# Side-chain replacements in a minibinder against an IrrE-like domain

The target was an IrrE N-terminal-like domain-containing protein from Bacteroidales: MKIKWFESFPENPTNPARTDMQNGVIEINRQAYNLLPSHTKQFVIHHEMGHFVLKTLDECKADDYALSQMALKTKYSLRNHIDSVYLLARDDVKRKYHALMSVLTVMANLGDKEAIKLLQNR

The starting design was an 88-residue minibinder: MSKEEEIRNDMVLFVAFLLAKKDPSISLEERYEDVLDFFKKKKGGKSIDDMTFDEVIDLAVEYYKEKGLKPISKEEMKKIWEKLFGND

Computed backbone of the complex, before any changes:
């Protein structure tokens, strides 16, 4: 997997990154990417890696890949994940819901009592 | 968009998420729109942007009752919200 920097994406100037799955390249939009918080920059890289590693176009699966690579393994917190998805996917109700489910599932797996109660059929 | 407006919108999404988990008969997107419609009707057509945090929580409890579901307590909703969106 290679990382290739572009000054901008003329057709998608606000998109910070994209994956060329055929060539195994993560393409970075410098202008958009450099505006992101540090934790969201980390998210973007792992999210694009998720598309390649999982061979998927599914945004939610790529989000889960990013969470799995960083949460509990780095200083990327569960709140950082919510913040990152909500920043990048403001109008994508499905991705925002999925991120909540994923984070709550991690919390429940770690023994958080409120998350366990919430995820039980209530 | 202000920080308060984002919190209110995310609270609507949170409520829709809780119901979608309990009742998967409609999509998450349809659930979100249903929750938004419910909130607008209760506010007399006013924008959720004008709602306080406590008003959103109260409407969430009412929405659960309207759907025939037993809600989690307001205190538990607030605790989960603080864990996910709090400023600590």
């Amino acid at each position: 997997m290679k990382i290739k920097w572009f000054e901008s994406f003329p057709e998608n100037p606000t998109n910070p990154a994209r994956t060329d799955m055929q060539n195994g390249v993560i393409e970075i939009n410098r202008q958009a990417y450099n505006l992101l918080p540090s934790h969201t920059k980390q998210f973007v890289i792992h999210h694009e890696m998720g598309h390649f590693v999982l061979k998927t176009l599914d945004e939610c699966k790529a989000d889960d890949y990013a969470l799995s690579q960083m949460a509990l393994k780095t200083k990327y917190s569960l709140r950082n994940h919510i913040d990152s998805v909500y920043l990048l996917a403001r109008d994508d109700v499905k991705r925002k819901y999925h991120a909540l489910m994923s984070v709550l599932t991690v919390m429940a797996n770690l023994g958080d009592k409120e998350a366990i109660k919430l995820l039980q059929n209530r | 968009m202000s920080k308060e407006e984002e919190i209110r919108n995310d609270m609507v999404l949170f409520v829709a998420f809780l119901l979608a988990k309990k009742d998967p008969s409609i999509s998450l997107e349809e659930r979100y729109e249903d929750v938004l419609d419910f909130f607008k009707k209760k506010k007399g057509g006013k924008s959720i942007d004008d709602m306080t945090f406590d008003e959103v929580i109260d409407l969430a409890v009412e929405y659960y009752k309207e759907k025939g579901l037993k809600p989690i307590s307001k205190e538990e909703m607030k605790k989960i919200w603080e864990k996910l969106f709090g400023n600590d």

The site was largely helical, with a hydrophobic surface formed by target I82, Y86, V93, Y97, L100, M101, L104, M107 and L118. Charged target residues bordered it, including R79, R90, K96, D112, E114 and K117. The binder engaged it mainly through helices 1 and 4, with a smaller contribution from helix 2.

Every structure and every verdict on binding came from prediction, not measurement. Each trial modified the baseline, meaning the best design so far, and was compared with it.

## Trial 1: L28->K, E29->Q and E76->G

Together, L28->K, E29->Q and E76->G were expected to leave affinity about the same, and none was kept. Lysine 28 still lay against target Y97, while glycine 76 gave up the salt bridge to target K117. The binder shifted, and its E4 gained a salt bridge to target R79, so gains may have offset losses.

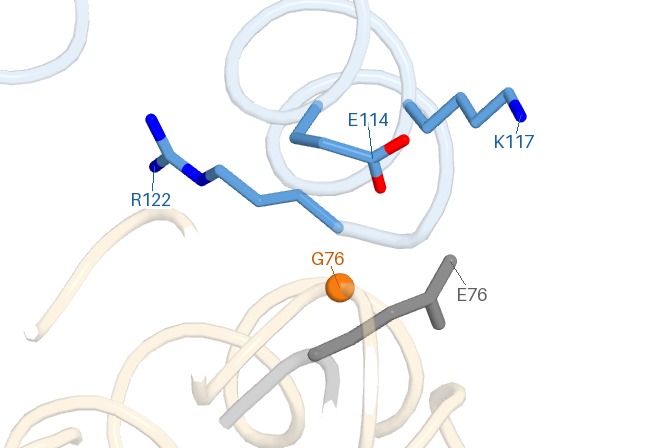
E76->G near target E114, K117 and R122, with the old side chain gray, the new residue orange and target residues blue. These views use one predicted model apiece and draw its polar contacts as dashes; the text counts only contacts that most of the models share.

## Trial 2: K83->D

K83->D was expected to reduce affinity and was discarded. This helix 4 lysine had rested on target M107 and formed salt bridges with target D112 and E114. The variant could not be placed reliably, but repulsion between aspartate and those two carboxylates was a plausible cause.

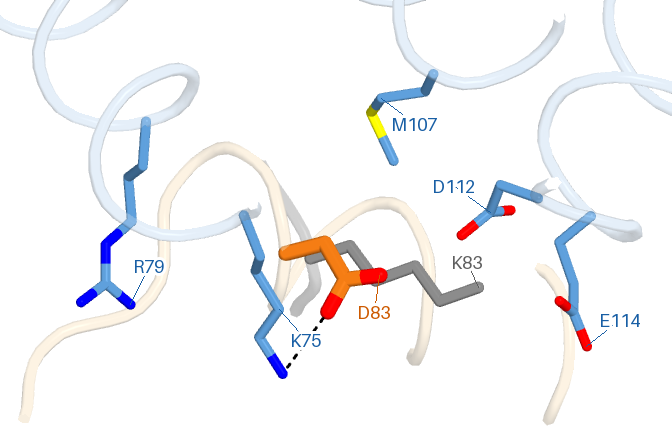
K83->D beside target M107, D112 and E114.

## Trial 3: P71->Q

Little change in affinity was expected from P71->Q, so the baseline stood. The loop proline had made no consistent contact with the target, which fitted that result, although the variant's binding geometry was uncertain.

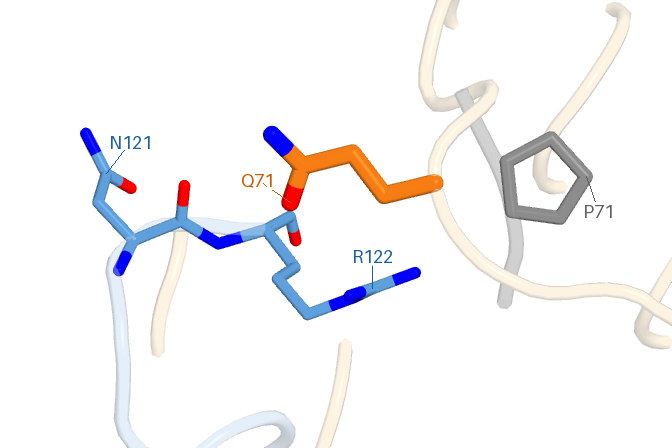
P71->Q overlaid on the earlier pose, near target N121 and R122.

## Trial 4: I72->V

I72->V left expected affinity essentially unchanged and was not adopted. Both side chains reached target L118 from a binder loop, suggesting that isoleucine's extra carbon added little there.

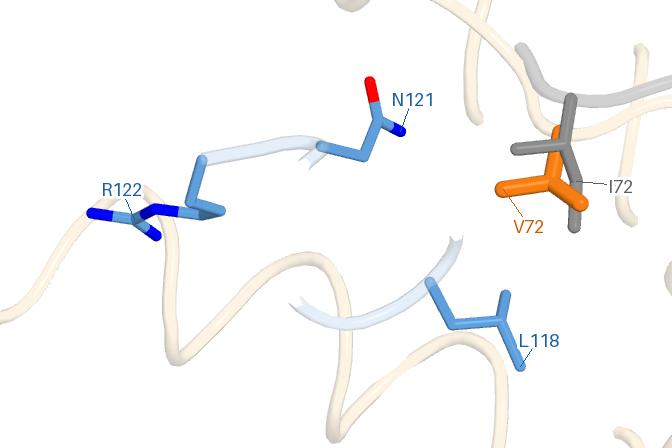
I72->V with target L118, N121 and R122.

## Trial 5: L13->P, E82->A and F85->L

The combination of L13->P, E82->A and F85->L was expected to reduce affinity and was dropped. Binder L13 had touched target V93, K96 and Y97, binder F85 had covered target I82, Y86 and L100, and binder E82 had made a backbone hydrogen bond to target R79. No dependable pose emerged. Proline may have disrupted helix 1, and leucine may have underfilled the ring's space, but the effects could not be separated.

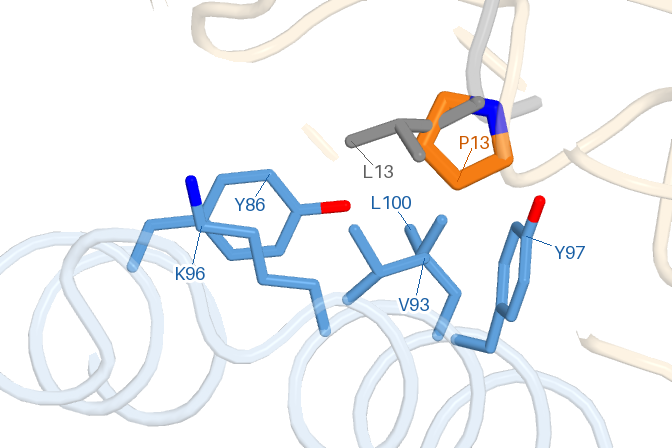
L13->P among target Y86, V93, K96, Y97 and L100.

## Trial 6: Y32->N

Y32->N was expected to enhance affinity, and this variant became the baseline. The helix 2 tyrosine had leaned on target V93, which the smaller, polar asparagine only grazed. Binder L13 also lost its packing against target Y97. These diminished contacts did not explain the gain.

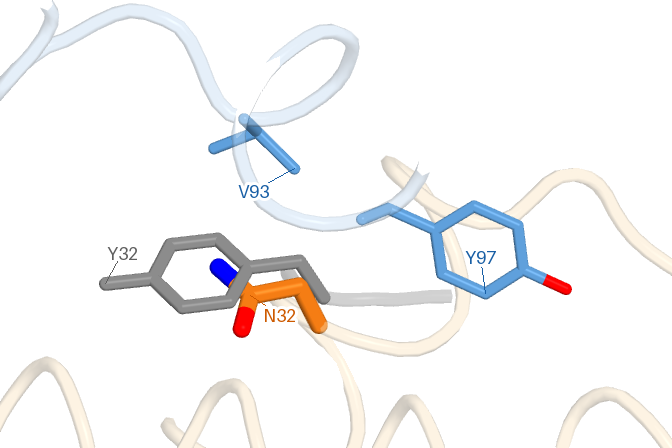
Y32->N next to target V93 and Y97.

## Trial 7: E6->Y

Reduced affinity was expected for E6->Y, so the glutamate stayed. It had lain against target R90 from helix 1. Tyrosine may have cost a favorable attraction to that arginine, though the variant's placement was too uncertain to show this.

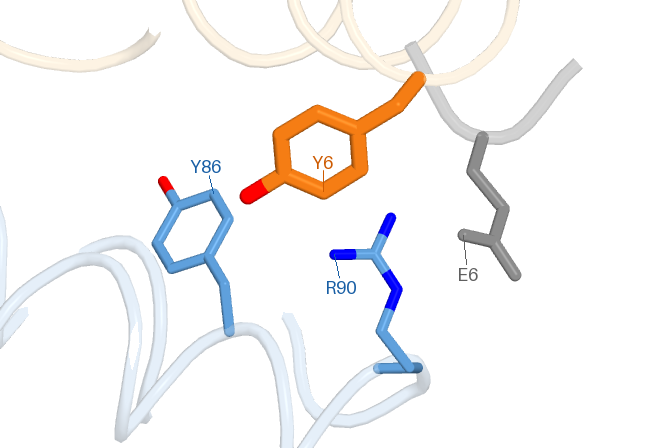
E6->Y superimposed on the earlier pose, beside target Y86 and R90.

## Trial 8: L13->D

The replacement L13->D was expected to reduce affinity and was not kept. Leucine had packed against target K96. Aspartate formed a salt bridge with that lysine, but binder D10 lost its own bridge to it. The binder apparently surrendered a hydrophobic contact merely to move an existing ion pair.

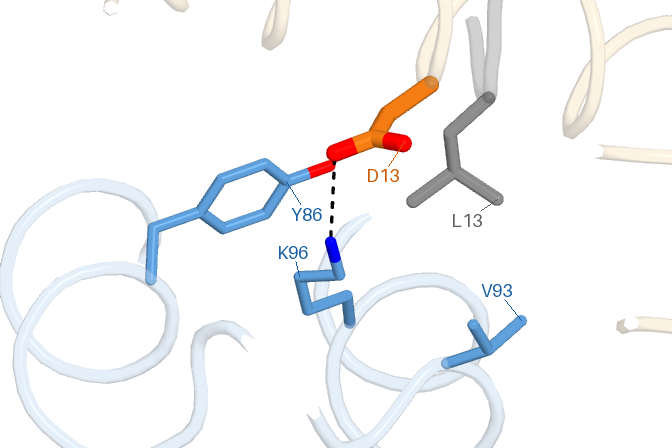
L13->D with target Y86, V93 and K96.

## Trial 9: D10->K, K79->R and N87->D

Introducing D10->K, K79->R and N87->D was expected to reduce affinity, leaving the baseline in place. Binder D10 had paired with target R90 and K96, and binder K79 with target E114, while binder N87 had no regular partner. Reversing the charge at position 10 was the likeliest cause, but it was not tested alone and the variant had no trustworthy pose.

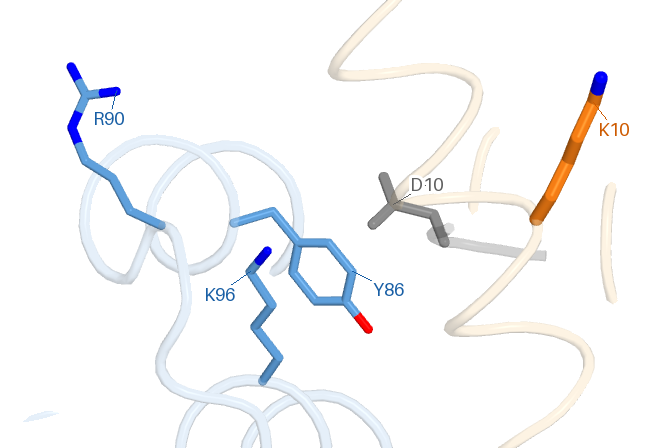
D10->K near target Y86, R90 and K96.

## Trial 10: E76->R, I80->L and K83->L

E76->R, I80->L and K83->L were together expected to enhance affinity greatly, and all three joined N32 in the baseline. They lay along one face of helix 4. Glutamate 76 had paired with target K117, whereas arginine paired with target E114 and hydrogen-bonded to the backbone of target R122, despite lying close to the positive K117.

Leucine 80 kept the contact with target L118 and added target E114. Leucine 83 lost lysine's salt bridges but packed against target K75, M107 and D112, preserving the backbone hydrogen bond to target R79. Nearby, binder L84 reached target I82, and binder K79 lost its bridge to target E114. Better overall fit may have outweighed the lost ion pairs, though no single replacement could be credited.

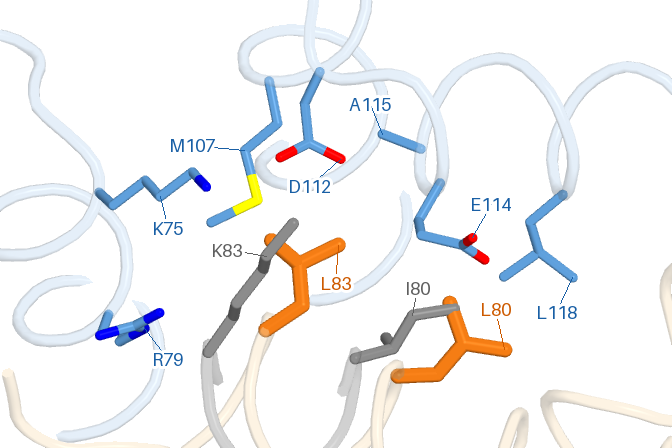
K83->L and I80->L with target K75, R79, M107, D112, E114 and L118.

## Trial 11: L13->I

A large reduction in affinity was expected from L13->I, and leucine was retained. Both isomers touched target K96, but binder L18 lost contact with target L118. Branching close to the backbone might have altered how helix 1 sat, although the contacts hardly accounted for so large an effect.

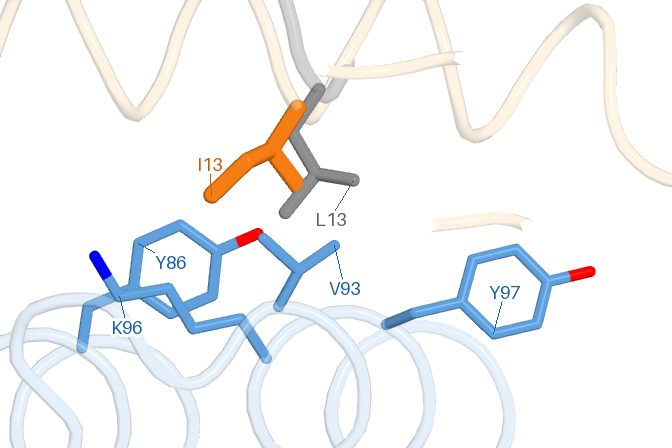
L13->I beside target Y86, V93, K96 and Y97.

## Trial 12: K21->N, L83->R and N87->Y

The set K21->N, L83->R and N87->Y was expected to reduce affinity sharply and was discarded. Binder K21 had only brushed the target and binder N87 had no lasting contact, whereas binder L83 had nestled against target K75, M107 and D112. Losing that leucine's fit was a reasonable suspect, but simultaneous changes and an unresolved pose left the cause open.

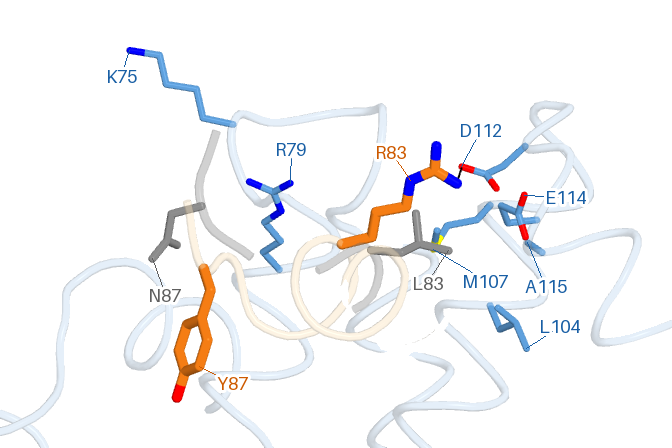
L83->R and N87->Y with target K75, R79, M107, D112 and E114.

## Trial 13: R76->K

R76->K was expected to reduce affinity greatly, so arginine remained. Lysine scarcely reached target E114, and it reproduced neither the salt bridge there nor the hydrogen bond to the target R122 backbone. Positive charge alone seemed insufficient. Arginine's longer reach and broad guanidinium group probably let it engage both partners.

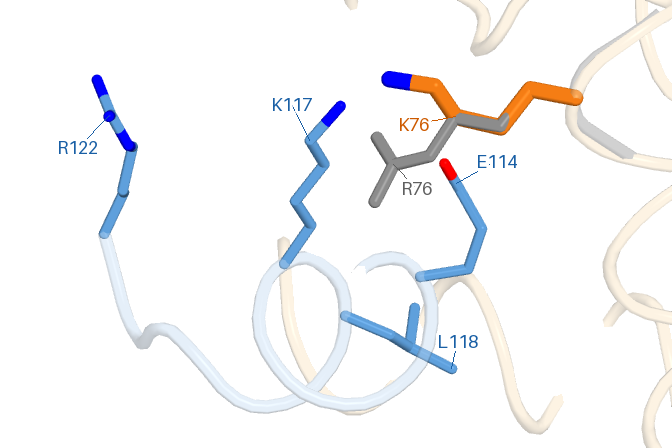
R76->K near target E114, K117, L118 and R122.

## Trial 14: L83->I

With L83->I, affinity was expected to fall steeply, and the baseline held. Isoleucine kept target M107 and the backbone bond to target R79, but touched target E114 in place of K75 and D112. Binder R76 also lost its hydrogen bond to target R122. This suggested that side-chain shape at position 83 influenced contacts two helical turns away.

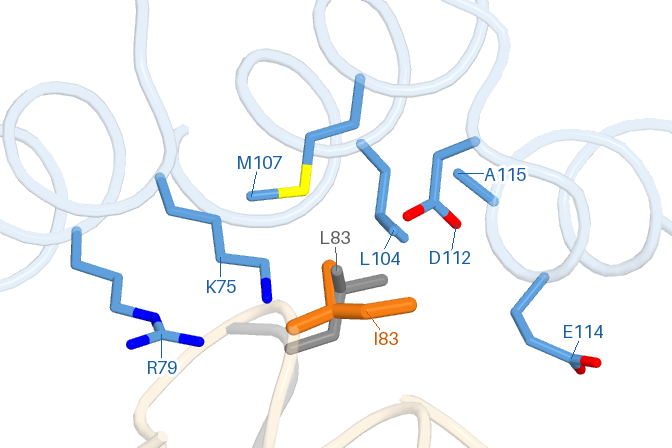
L83->I among target K75, R79, M107, D112 and E114.

## Trial 15: F17->I

F17->I was expected to reduce affinity severely and was not carried forward. From helix 1, the phenylalanine had spanned target Y97, L100, M101, L104 and L118. Isoleucine reached only target Y97 and L100, probably leaving the center of the hydrophobic surface underfilled.

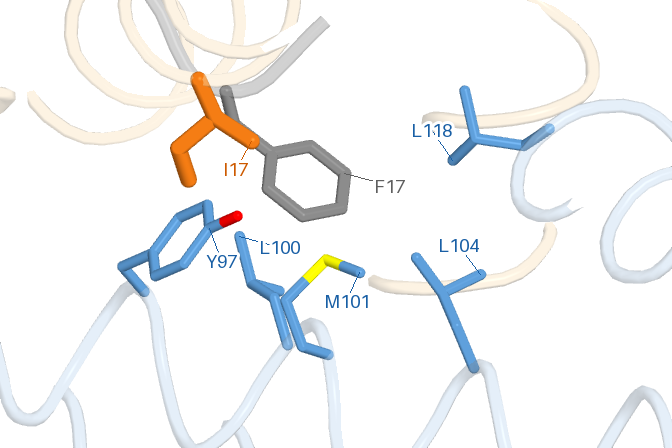
F17->I with target Y97, L100, M101, L104 and L118.

## Trial 16: D88->W

Much lower affinity was expected for D88->W, which was set aside. Neither residue made a persistent target contact from the binder's C terminus in this comparison, so the contacts offered no explanation.

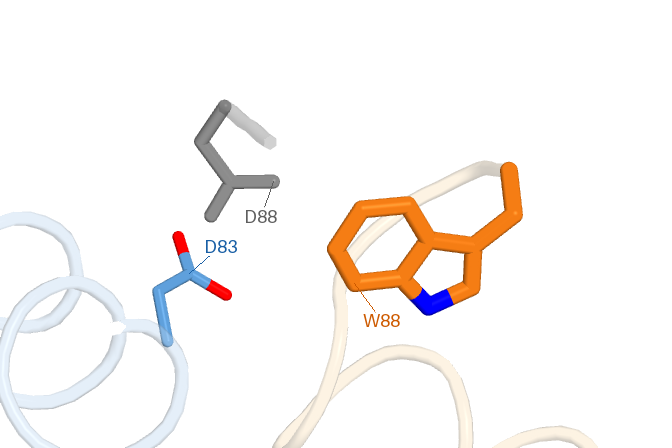
D88->W near target D83, with the old binder overlaid on the new pose.

## Trial 17: L28->I

L28->I was expected to enhance affinity greatly and entered the baseline. On helix 2, leucine had touched target V93 and Y97, while isoleucine kept only Y97. Farther away, binder R76 gained packing against target E114. A subtle reseating of the binder was possible, but the contacts did not explain the size of the gain.

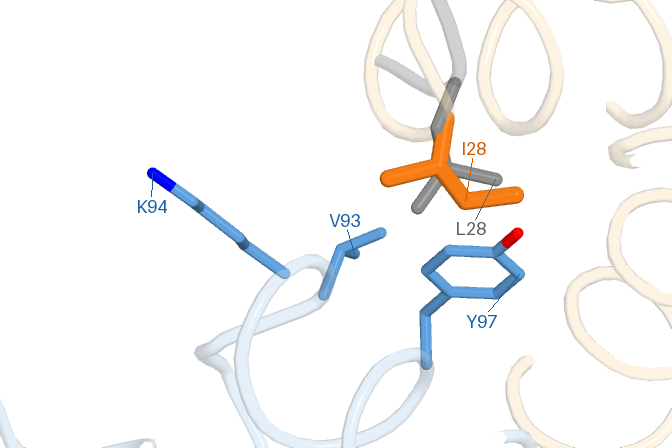
L28->I beside target V93, K94 and Y97.

## The final design and what the predictions favored

The best design overall had this sequence: MSKEEEIRNDMVLFVAFLLAKKDPSISIEERNEDVLDFFKKKKGGKSIDDMTFDEVIDLAVEYYKEKGLKPISKERMKKLWELLFGND

It carried L28->I, Y32->N, E76->R, I80->L and K83->L, which together were expected to enhance affinity greatly over the starting design.

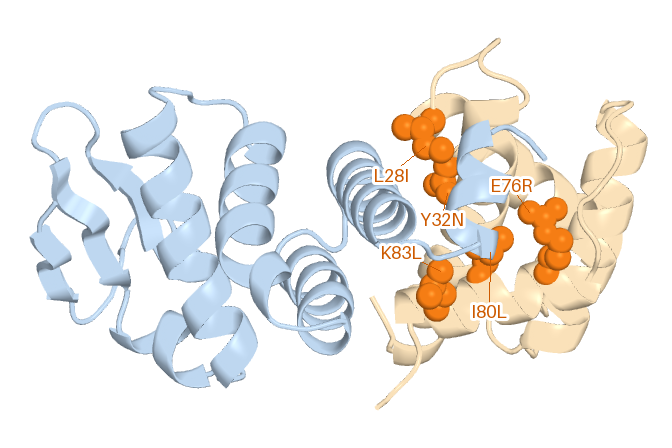
The final complex, with the target pale blue, the binder pale orange and the side chains that differ from the start as orange spheres.

On helix 1, the predictions favored a broad aromatic side chain, F17, over the target's hydrophobic center, and leucine at position 13 against target K96. Acidic residues at binder positions 6 and 10 complemented target R90 and K96. On helix 2, they favored isoleucine at 28 and asparagine at 32, for reasons that remained unclear.

On helix 4, the preferred arrangement was arginine at 76, linking target E114 to the R122 backbone, with leucines at 80 and 83 against target L118 and M107, respectively. Leucine 80 was never tested alone. Binder L84 and F85 extended the hydrophobic contact to target I82, while target R79 was held by backbone hydrogen bonds from binder positions 82, 83 and 86 and, in the final model, a salt bridge from binder D88.

The predictions argued against aspartate at binder position 13 or 83, removing the acids at 6 and 10 (the latter tested only in combination), shrinking F17, and placing tryptophan at 88. They also disfavored seemingly conservative replacements, namely isoleucine at 13 or 83 and lysine at 76, where matching hydrophobicity or charge without matching shape appeared to be insufficient.